The target is a Radical SAM core domain-containing protein from Desulfobacteraceae.

Target sequence: MNLLEMTFKEVSQLLYNGFGRGDYHAGALLREVIKRGNHNFSTAPEFERSQGMSLALVSDYELPDFTVVDQMEEDNTVKFVTRLHDGCSIESVIIPMKQYNTLCVSTQAGCRMGCRFCETARSGFKRNLQVHEITGQLFSARNTLGKKISNIVFMGMGEPFDNFDNLVRSIRVFNDQKGFDVAFRHMTVSTCGLVPGIRALAGLGLTQLSLAVSVHSAIDEVRSVLMPVNRRYPLNVLRAALADYPLHKRRYILVEYVLIKGVNDSQEAAAALVQYLVPLKVRVNLIAYNPGRDPDPEFQGVDDCSMNQFASWLEDSGLFVIKRWSKGQKLMAGCGQLSTRT

Starting minibinder sequence: GHSIPLQRLLDLAEENGVDVDRFLDDINFVFTHALPMFDYDDISEASPKDKAKIEQFSIGALMDVVDDFMPDITPEEYQSAERNVIDLVKEFVQ

Predicted structure:
């Protein structure tokens, strides 16, 4: 029994099938383990008259097979490193937002996408994360590090849609009110443009879940150099998928554009982006490139003047633009180049 | 002590069996999220252009909260909620 992979309904059904019990004990399990981090759930009052079931549940209970082994802090941003059962390590980032924090969650150990400005892609791919390894990041942030996490972005290590089934299960486990209790509108899935994943997510009807798409150039020749996935799913294919994507009333697809000096920051690049995005219901997150720990020597960030000029070119054409300045720069680069404050 | 638009939203939530404390928390989340999303610590620091963006963003986000907590309210209740959301956001961006 791994509660990090189960919803209330599933726990309740398990108890009903095994013991003729239900919601009362399922609620107690999730409260003690998920909300309180108490692996000794059998000490809760709900189990005082249920010793046979308690012994069976304790015997079947799976402790987390991962451990937080390191953490670093810069300007209240915390990056923590988790060692998995097989010796792989993943990184998670806790980003401060006044009264709460956003957790940047990894979905793979490594990444296949090969994006040139992504530090994770340069490390290579190891494997997909299991559901409890994805949800365990929130468990650790809340119960090991003691942080109030109200918002989740899947912008850490890996391409979420390359681990689609485990991603979707994790979202449902996060959303469960008796467990982690994170509303869909507090979750954002970011993709480099893996079109089959965009279409599969669209089919699930999770219209309050935010979709963010890393565009970074609206010129195929440039985007293919920056993001090899563009060779398989070029901009016209990507736009068709975004145009078909169902949106809840008043919601927008979030378009991420990392501004790299001399690469995608020209007036011509802005004009191409406008032409590409105008038919879509979008908001643009414009982000200054952050070199990070291990920068590509060919890439440089833009200055504030260039950032403001590019934003003006987009806004003058009717696009809604949010400028995201790279605060906490060393740690945030490990969470990709993308803003996690959406 | 809540403003009139906020109190009307909370009253509507209570009438519909909503956990008012959770609803209020998510309303407050929208406002605390909007400022750092635009790189401001205080709304008074925002330009008129950015205040308009914050206003538009916050209205949409609060209506998502209303839709999430109260999916089955009448059209009249929805229109009232929308008016109160707009008024609440305008108070915030002042």
């Amino acid at each position: 029994m791994n509660l990090l992979e189960m919803t209330f309904k599933e726990v309740s059904q398990l108890l009903y099938n095994g013991f003729g019990r239900g919601d009362y004990h399922a609620g107690a399990l999730l409260r003690e383990v998920i909300k309180r981090g108490n692996h000794n759930f059998s000490t809760a009052p709900e189990f005082e008259r249920s010793q046979g079931m308690s012994l069976a549940l304790v015997s079947d209970y799976e402790l987390p097979d991962f451990t937080v082994v390191d953490q670093m802090e810069e300007d209240n941003t915390v990056k923590f490193v988790t060692r998995l059962h097989d010796g792989c390590s993943i990184e998670s980032v806790i980003i401060p937002m006044k009264q709460y924090n956003t957790l940047c969650v990894s979905t793979q150990a490594g990444c296949r996408m090969g994006c040139r400005f992504c530090e994770t892609a340069r490390s290579g791919f190891k494997r997909n994360l299991q559901v409890h390894e994805i949800t365990g990041q929130l468990f650790s942030a809340r119960n090991t590090l003691g942080k109030k996490i109200s918002n989740i972005v899947f912008m850490g290590m890996g391409e979420p849609f390359d681990n689609f089934d485990n991603l979707v299960r994790s979202i449902r486990v996060f959303n469960d009110q008796k467990g982690f209790d994170v509303a869909f509108r507090h979750m954002t899935v970011s993709t480099c443009g893996l079109v089959p994943g965009i279409r599969a997510l669209a089919g699930l009807g999770l219209t309050q879940l935010s979709l963010a798409v890393s565009v970074h150039s609206a010129i195929d020749e440039v985007r293919s150099v920056l993001m090899p996935v563009n060779r398989r799913y070029p901009l016209n294919v990507l736009r068709a998928a975004l145009a078909d994507y169902p949106l809840h009333k008043r919601r927008y697809i979030l378009v991420e554009y990392v501004l790299i000096k001399g690469v995608n920051d020209s007036q011509e690049a802005a004009a191409a982006l406008v032409q590409y995005l105008v038919p879509l219901k979008v908001r643009v997150n414009l982000i200054a490139y952050n070199p990070g720990r291990d920068p590509d020597p060919e890439f440089q960030g833009v200055d504030d003047c260039s950032m403001n000029q590019f934003a003006s070119w987009l806004e003058d054409s009717g696009l809604f633009v949010i400028k995201r300045w790279s605060k906490g720069q060393k740690l945030m680069a490990g969470c990709g180049q993308l803003s996690t404050r959406t | 002590g809540h403003s009139i638009p906020l109190q009307r939203l909370l009253d509507l939530a209570e009438e519909n069996g909503v956990d008012v404390d959770r609803f209020l928390d998510d309303i407050n989340f929208v406002f605390t999220h909007a400022l750092p999303m635009f790189d401001y610590d205080d709304i008074s620091e925002a330009s008129p252009k950015d205040k308009a963006k914050i206003e538009q963003f916050s209205i949409g986000a609060l209506m998502d909260v209303v839709d999430d907590f109260m999916p089955d309210i009448t059209p009249e209740e929805y229109q009232s909620a929308e008016r109160n959301v707009i008024d609440l956001v305008k108070e915030f961006v002042q």

All structures and binding outcomes here come from computational predictions for each variant, not from measurements.

The first trial changes the binder's aspartate 39 to glutamate, a substitution predicted to greatly enhance affinity for the target. Asp39 sits in a loop and only grazes the target's Lys323, Arg324, Trp325 and Lys327. Glu39 rests against Arg324 and Trp325 and forms a hydrogen bond with the Trp325 backbone. The charge is the same, so the likely advantage is reach: one extra methylene group brings the carboxylate within range of a partner. This variant becomes the working design.

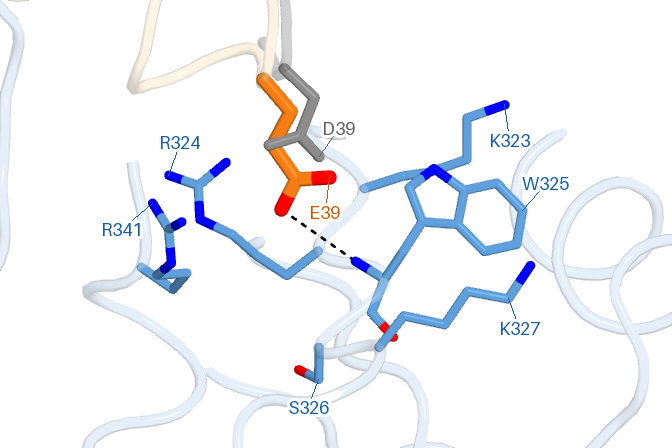
Aspartate 39 to glutamate near the target's Arg324 and Trp325, with the old side chain in gray, the new one in orange and target residues in blue. Each close-up shows one of several predicted models, with close polar atoms joined by dashes; the description keeps to bonds found in a majority of the models.

The next trial takes glycine 60 to aspartate in the binder's third helix, and this mutant is expected to bind more avidly than the working design. Glycine, with no side chain, hardly meets the target's Arg250. Aspartate lies against that arginine and forms salt bridges with both it and the target's Arg283. Placing a negative charge between two positive ones probably accounts for the gain. Asp60 is carried forward.

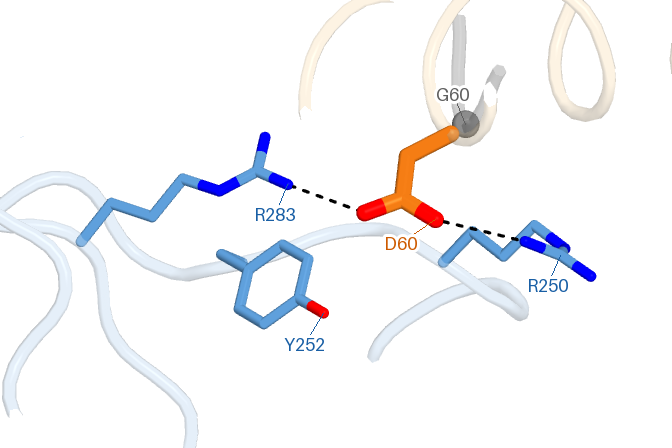
Glycine 60 to aspartate, with the target's Arg250, Tyr252 and Arg283.

If phenylalanine 38 is changed to methionine in the binder's second helix, the predicted verdict for binding is impairment. The phenylalanine ring nestles against the target's Phe320 and Ile322, whereas methionine only brushes Ile322. The neighboring binder residue, Met37, also loses contact with the target's Thr342. Methionine is hydrophobic too, but a thin, flexible chain seems a poor substitute for a broad ring on this patch. Phe38 stays.

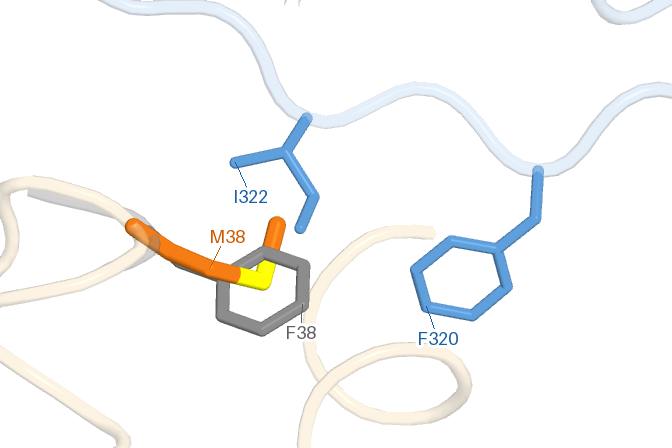
Phenylalanine 38 to methionine, beside the target's Phe320 and Ile322.

Changing tyrosine 78 to glutamine, in the binder's fourth helix, is roughly neutral for predicted affinity. Tyrosine makes a hydrogen bond to the target's Lys249, which the shorter glutamine scarcely reaches. That bond appears to be worth little, perhaps because water can satisfy a lysine about as well. The working design keeps Tyr78.

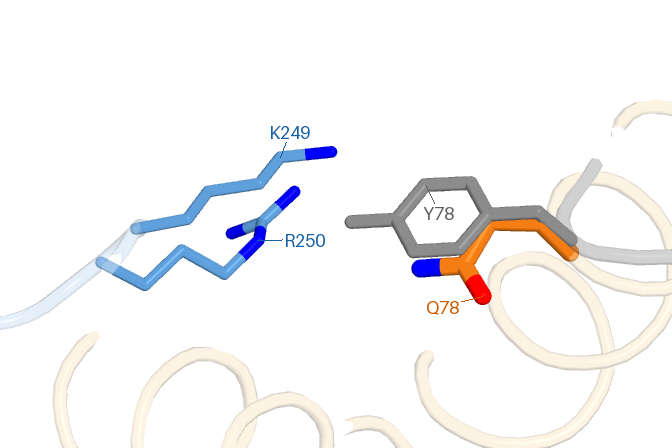
Tyrosine 78 to glutamine, with the target's Lys249 and Arg250.

Back in the second helix, the histidine 33 to tyrosine mutant is expected to bind much as the working design does. His33 touches the target's Met97, Tyr100 and Thr342 and hydrogen bonds to Tyr100. Tyrosine retains only the Met97 contact.

Nearby, the binder's Asp25 and Asp26 gain hydrogen bonds to the target's Tyr100 and His186, respectively. The binder's Thr32 shifts from the target's Gln99 to Tyr100, while the binder's Met37 loses the target's Thr342. These gains and losses may simply cancel, and the change is not kept.

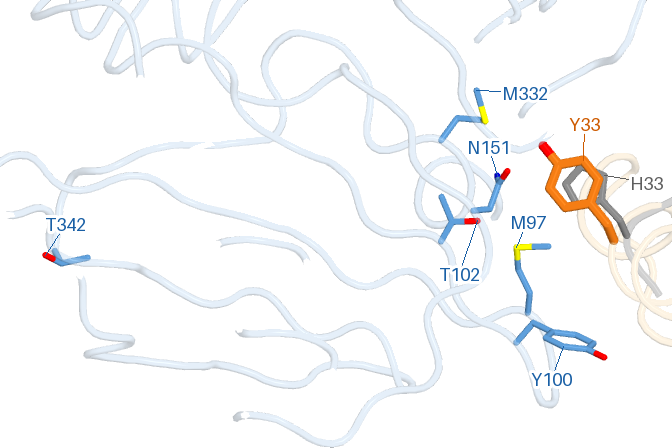
Histidine 33 to tyrosine, among target residues including Met97, Tyr100 and Thr342.

If lysine 53 to serine and serine 58 to alanine are introduced together in the third helix, the prediction is weaker binding. The binder's Lys53 forms a salt bridge with the target's Glu315, lies along Phe320 and hydrogen bonds to the backbone of Val321. Serine preserves only the Phe320 contact. Elsewhere, the binder's Leu35 picks up the target's Lys98, and a backbone hydrogen bond between the binder's Asp64 and the target's Gln208 disappears.

Position 58 has no lasting contact with the target in either form. That makes the missing lysine the likelier cause, although this trial cannot separate the two changes. Neither is adopted.

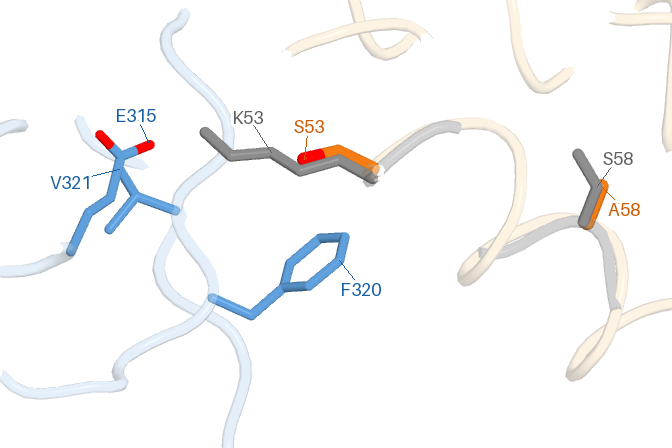
Lysine 53 to serine and serine 58 to alanine, with the target's Glu315, Phe320 and Val321.

The aspartate 64 to glycine substitution, also in the third helix, leaves predicted affinity about where it was. Asp64 has a salt bridge with the target's Arg251 and hydrogen bonds with its Gln208. With glycine, only the backbone hydrogen bond to Gln208 survives, and the binder's Asp68 no longer rests on Gln208 either. The lost contacts do not explain the neutral result, but they show that a well-connected side chain can be dispensable. The working design is unchanged.

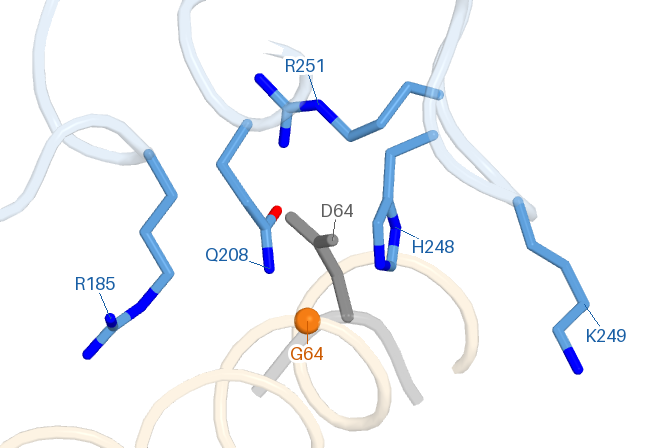
Aspartate 64 to glycine, near target residues including Gln208, His248 and Arg251.

The following trial pairs arginine 22 to glutamate with phenylalanine 38 to isoleucine, both in the second helix. This mutant is predicted to bind far less avidly than the working design. The binder's Arg22 forms a salt bridge with the target's Asp181, so glutamate there sets two negative charges side by side. Ile38, meanwhile, holds no stable contact where phenylalanine met the target's Phe320 and Ile322.

The binder's Glu39 also loses its packing and a salt bridge with the target's Arg324, and the binder's Met37 parts from the target's Thr342. New contacts from the binder's Asp26 to the target's Arg185 and His186 evidently do not compensate. Repulsion and lost hydrophobic packing could both contribute, in unknown shares, and both changes are dropped.

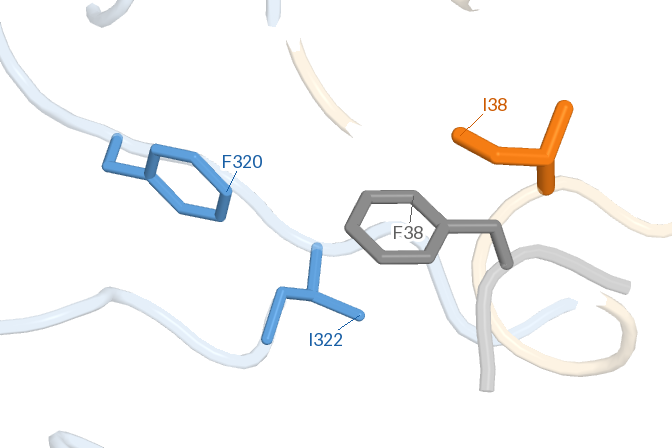
Phenylalanine 38 to isoleucine, beside the target's Phe320 and Ile322.

With lysine 49 to serine and methionine 63 to aspartate, both in the third helix, the computed verdict for binding is essentially no change. Ser49 gives up the lysine's salt bridge to the target's Glu315. Asp63 stays against the target's Arg250, as methionine did, and adds a salt bridge to it. The binder's Leu35 and Glu82 gain contacts with the target's Lys98 and Lys249, respectively, while the binder's Asp68 loses packing against the target's Arg185. This could be an even trade, or neither change may matter much. Lys49 and Met63 remain.

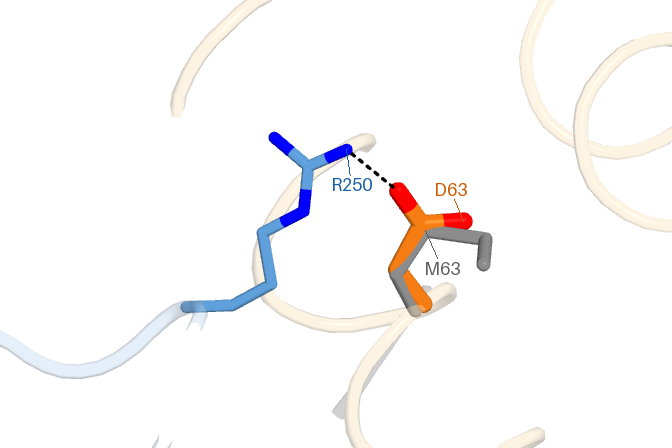
Methionine 63 to aspartate, next to the target's Arg250.

Changing the binder's lysine 53 to alanine, on its own, sharply reduces predicted affinity. Alanine still touches the target's Phe320, but it can make neither the salt bridge to Glu315 nor the hydrogen bond to the Val321 backbone. Serine lost the same interactions earlier, and here no second change clouds the reading. The lysine's value seems to lie in its charged tip and the long chain that delivers it. Lys53 is retained.

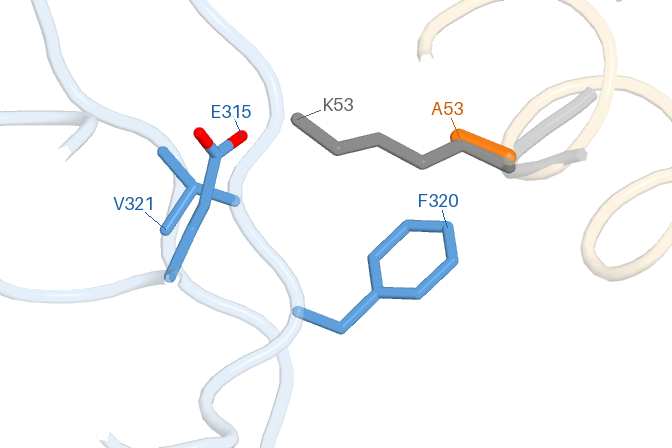
Lysine 53 to alanine, with the target's Glu315, Phe320 and Val321.

One helical turn along, the glutamine 56 to glutamate mutant is expected to bind about as well as the working design. Both side chains lean on the target's Phe320, and glutamate adds a salt bridge to its Arg283. That arginine already pairs with the binder's Asp60, so a second acid may gain too little to outweigh the cost of shedding water. Gln56 stays in place.

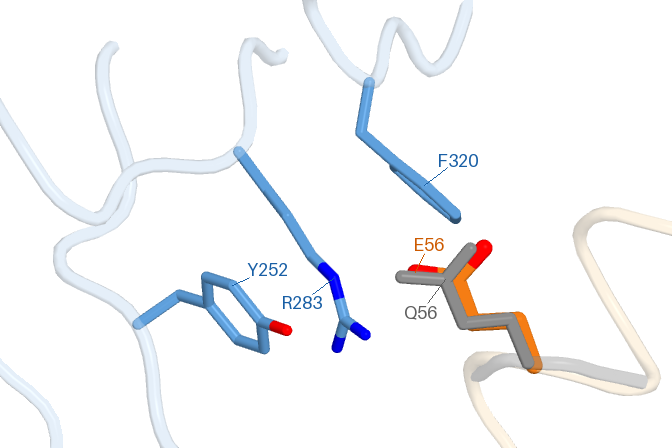
Glutamine 56 to glutamate, with the target's Tyr252, Arg283 and Phe320.

If aspartate 64 to tyrosine and aspartate 67 to alanine are introduced in the third helix, binding is predicted to be severely impaired. In the working design, Asp64 engages the target's Gln208 and Arg251, and Asp67 touches and hydrogen bonds to the target's His248. The variant cannot be placed on the target with any certainty, so its contacts are unknown.

Because glycine was tolerated at position 64, losing that aspartate alone is an unlikely explanation. Tyrosine may be too bulky, the His248 contact may matter, or removing both acids may be too much for this positively charged region. Neither change goes forward.

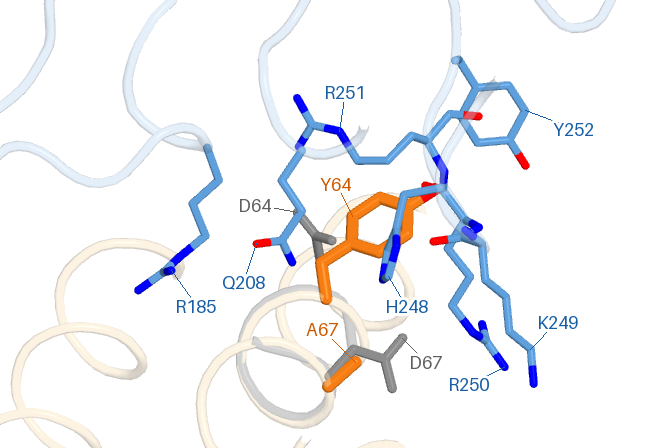
Aspartate 64 to tyrosine and aspartate 67 to alanine, overlaid on the working design's pose near the target's Gln208, His248 and Arg251.

Combining proline 36 to phenylalanine in the second helix with aspartate 64 to asparagine in the third enhances predicted affinity. Pro36 touches the target's Met97, whereas Phe36 spans both Ile95 and Met97 and makes a backbone hydrogen bond with the target's Arg324. Asn64 gives up the salt bridge to the target's Arg251 but still lies against it and keeps the backbone hydrogen bond to Gln208. It also meets the target's Arg250 and hydrogen bonds to that residue's backbone.

In addition, the binder's Asp25 gains packing and hydrogen bonds with the target's Tyr100, while the binder's Thr32 and Met37 lose the target's Gln99 and Thr342, respectively. Broader hydrophobic coverage and the new hydrogen bonds are both plausible benefits, but neither change is tested alone. Both enter the working design.

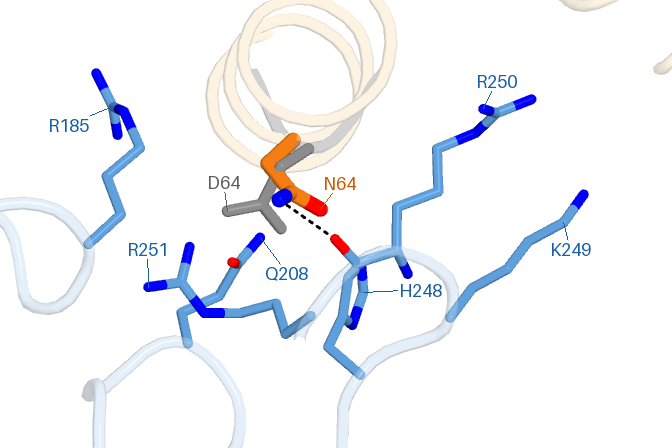
Aspartate 64 to asparagine, near target residues including Gln208, Arg250 and Arg251.

The next mutant carries methionine 37 to glutamate in the second helix and glutamate 39 to aspartate in the adjoining loop, and it is expected to bind much like the working design. Glu37 forms a salt bridge with the target's Arg324, in place of methionine's backbone hydrogen bond. Asp39 loses glutamate's hold on the target's Arg324 and Trp325 and merely skims Trp325 and Ser326.

Given the first trial, shortening residue 39 might have been costly. One reading is that Glu37 compensates by taking over as the partner of Arg324, though the other changes adopted since then could also play a part. Met37 and Glu39 are kept.

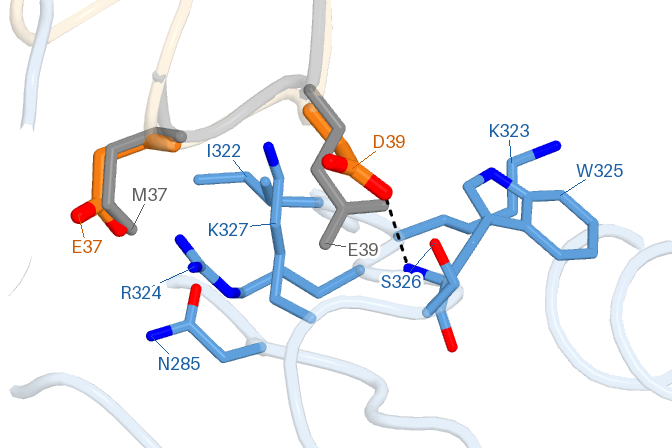
Methionine 37 to glutamate and glutamate 39 to aspartate, near target residues including Arg324, Trp325 and Ser326.

The best design of the series therefore combines proline 36 to phenylalanine, aspartate 39 to glutamate, glycine 60 to aspartate and aspartate 64 to asparagine. Its predicted binding is far better than that of the starting design, and its interface is modelled with confidence.

Final sequence: GHSIPLQRLLDLAEENGVDVDRFLDDINFVFTHALFMFEYDDISEASPKDKAKIEQFSIDALMNVVDDFMPDITPEEYQSAERNVIDLVKEFVQ

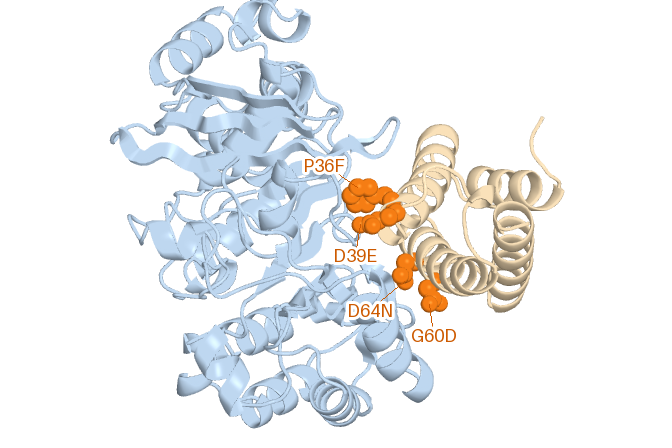
The whole final complex, with the target in pale blue, the binder in pale orange and the side chains that differ from the start as orange spheres.

Against this target, the predictions favor a binder whose charges are matched in both sign and reach. The clearest cases are glutamate at binder position 39, long enough to meet the target's Arg324 and Trp325, aspartate at 60 between the target's Arg250 and Arg283, and lysine at 53 for the target's Glu315 and Val321 backbone. They also favor an aromatic ring at binder position 38, against the target's Phe320 and Ile322. Phenylalanine at 36, over the target's Ile95 and Met97, and asparagine at 64 are favored as a pair. Arginine at 22, opposite the target's Asp181, looks worth keeping, though that evidence also comes from a double change.

The predictions argue against short side chains at binder position 53, against trading the ring at 38 for an aliphatic chain, and against combining tyrosine at 64 with alanine at 67. Extra acids at 56 or 63, facing target arginines that already have partners, bring no clear benefit in the variants tried. What they reward most clearly is a side chain that reaches a complementary spot on the target while the existing anchors stay in place.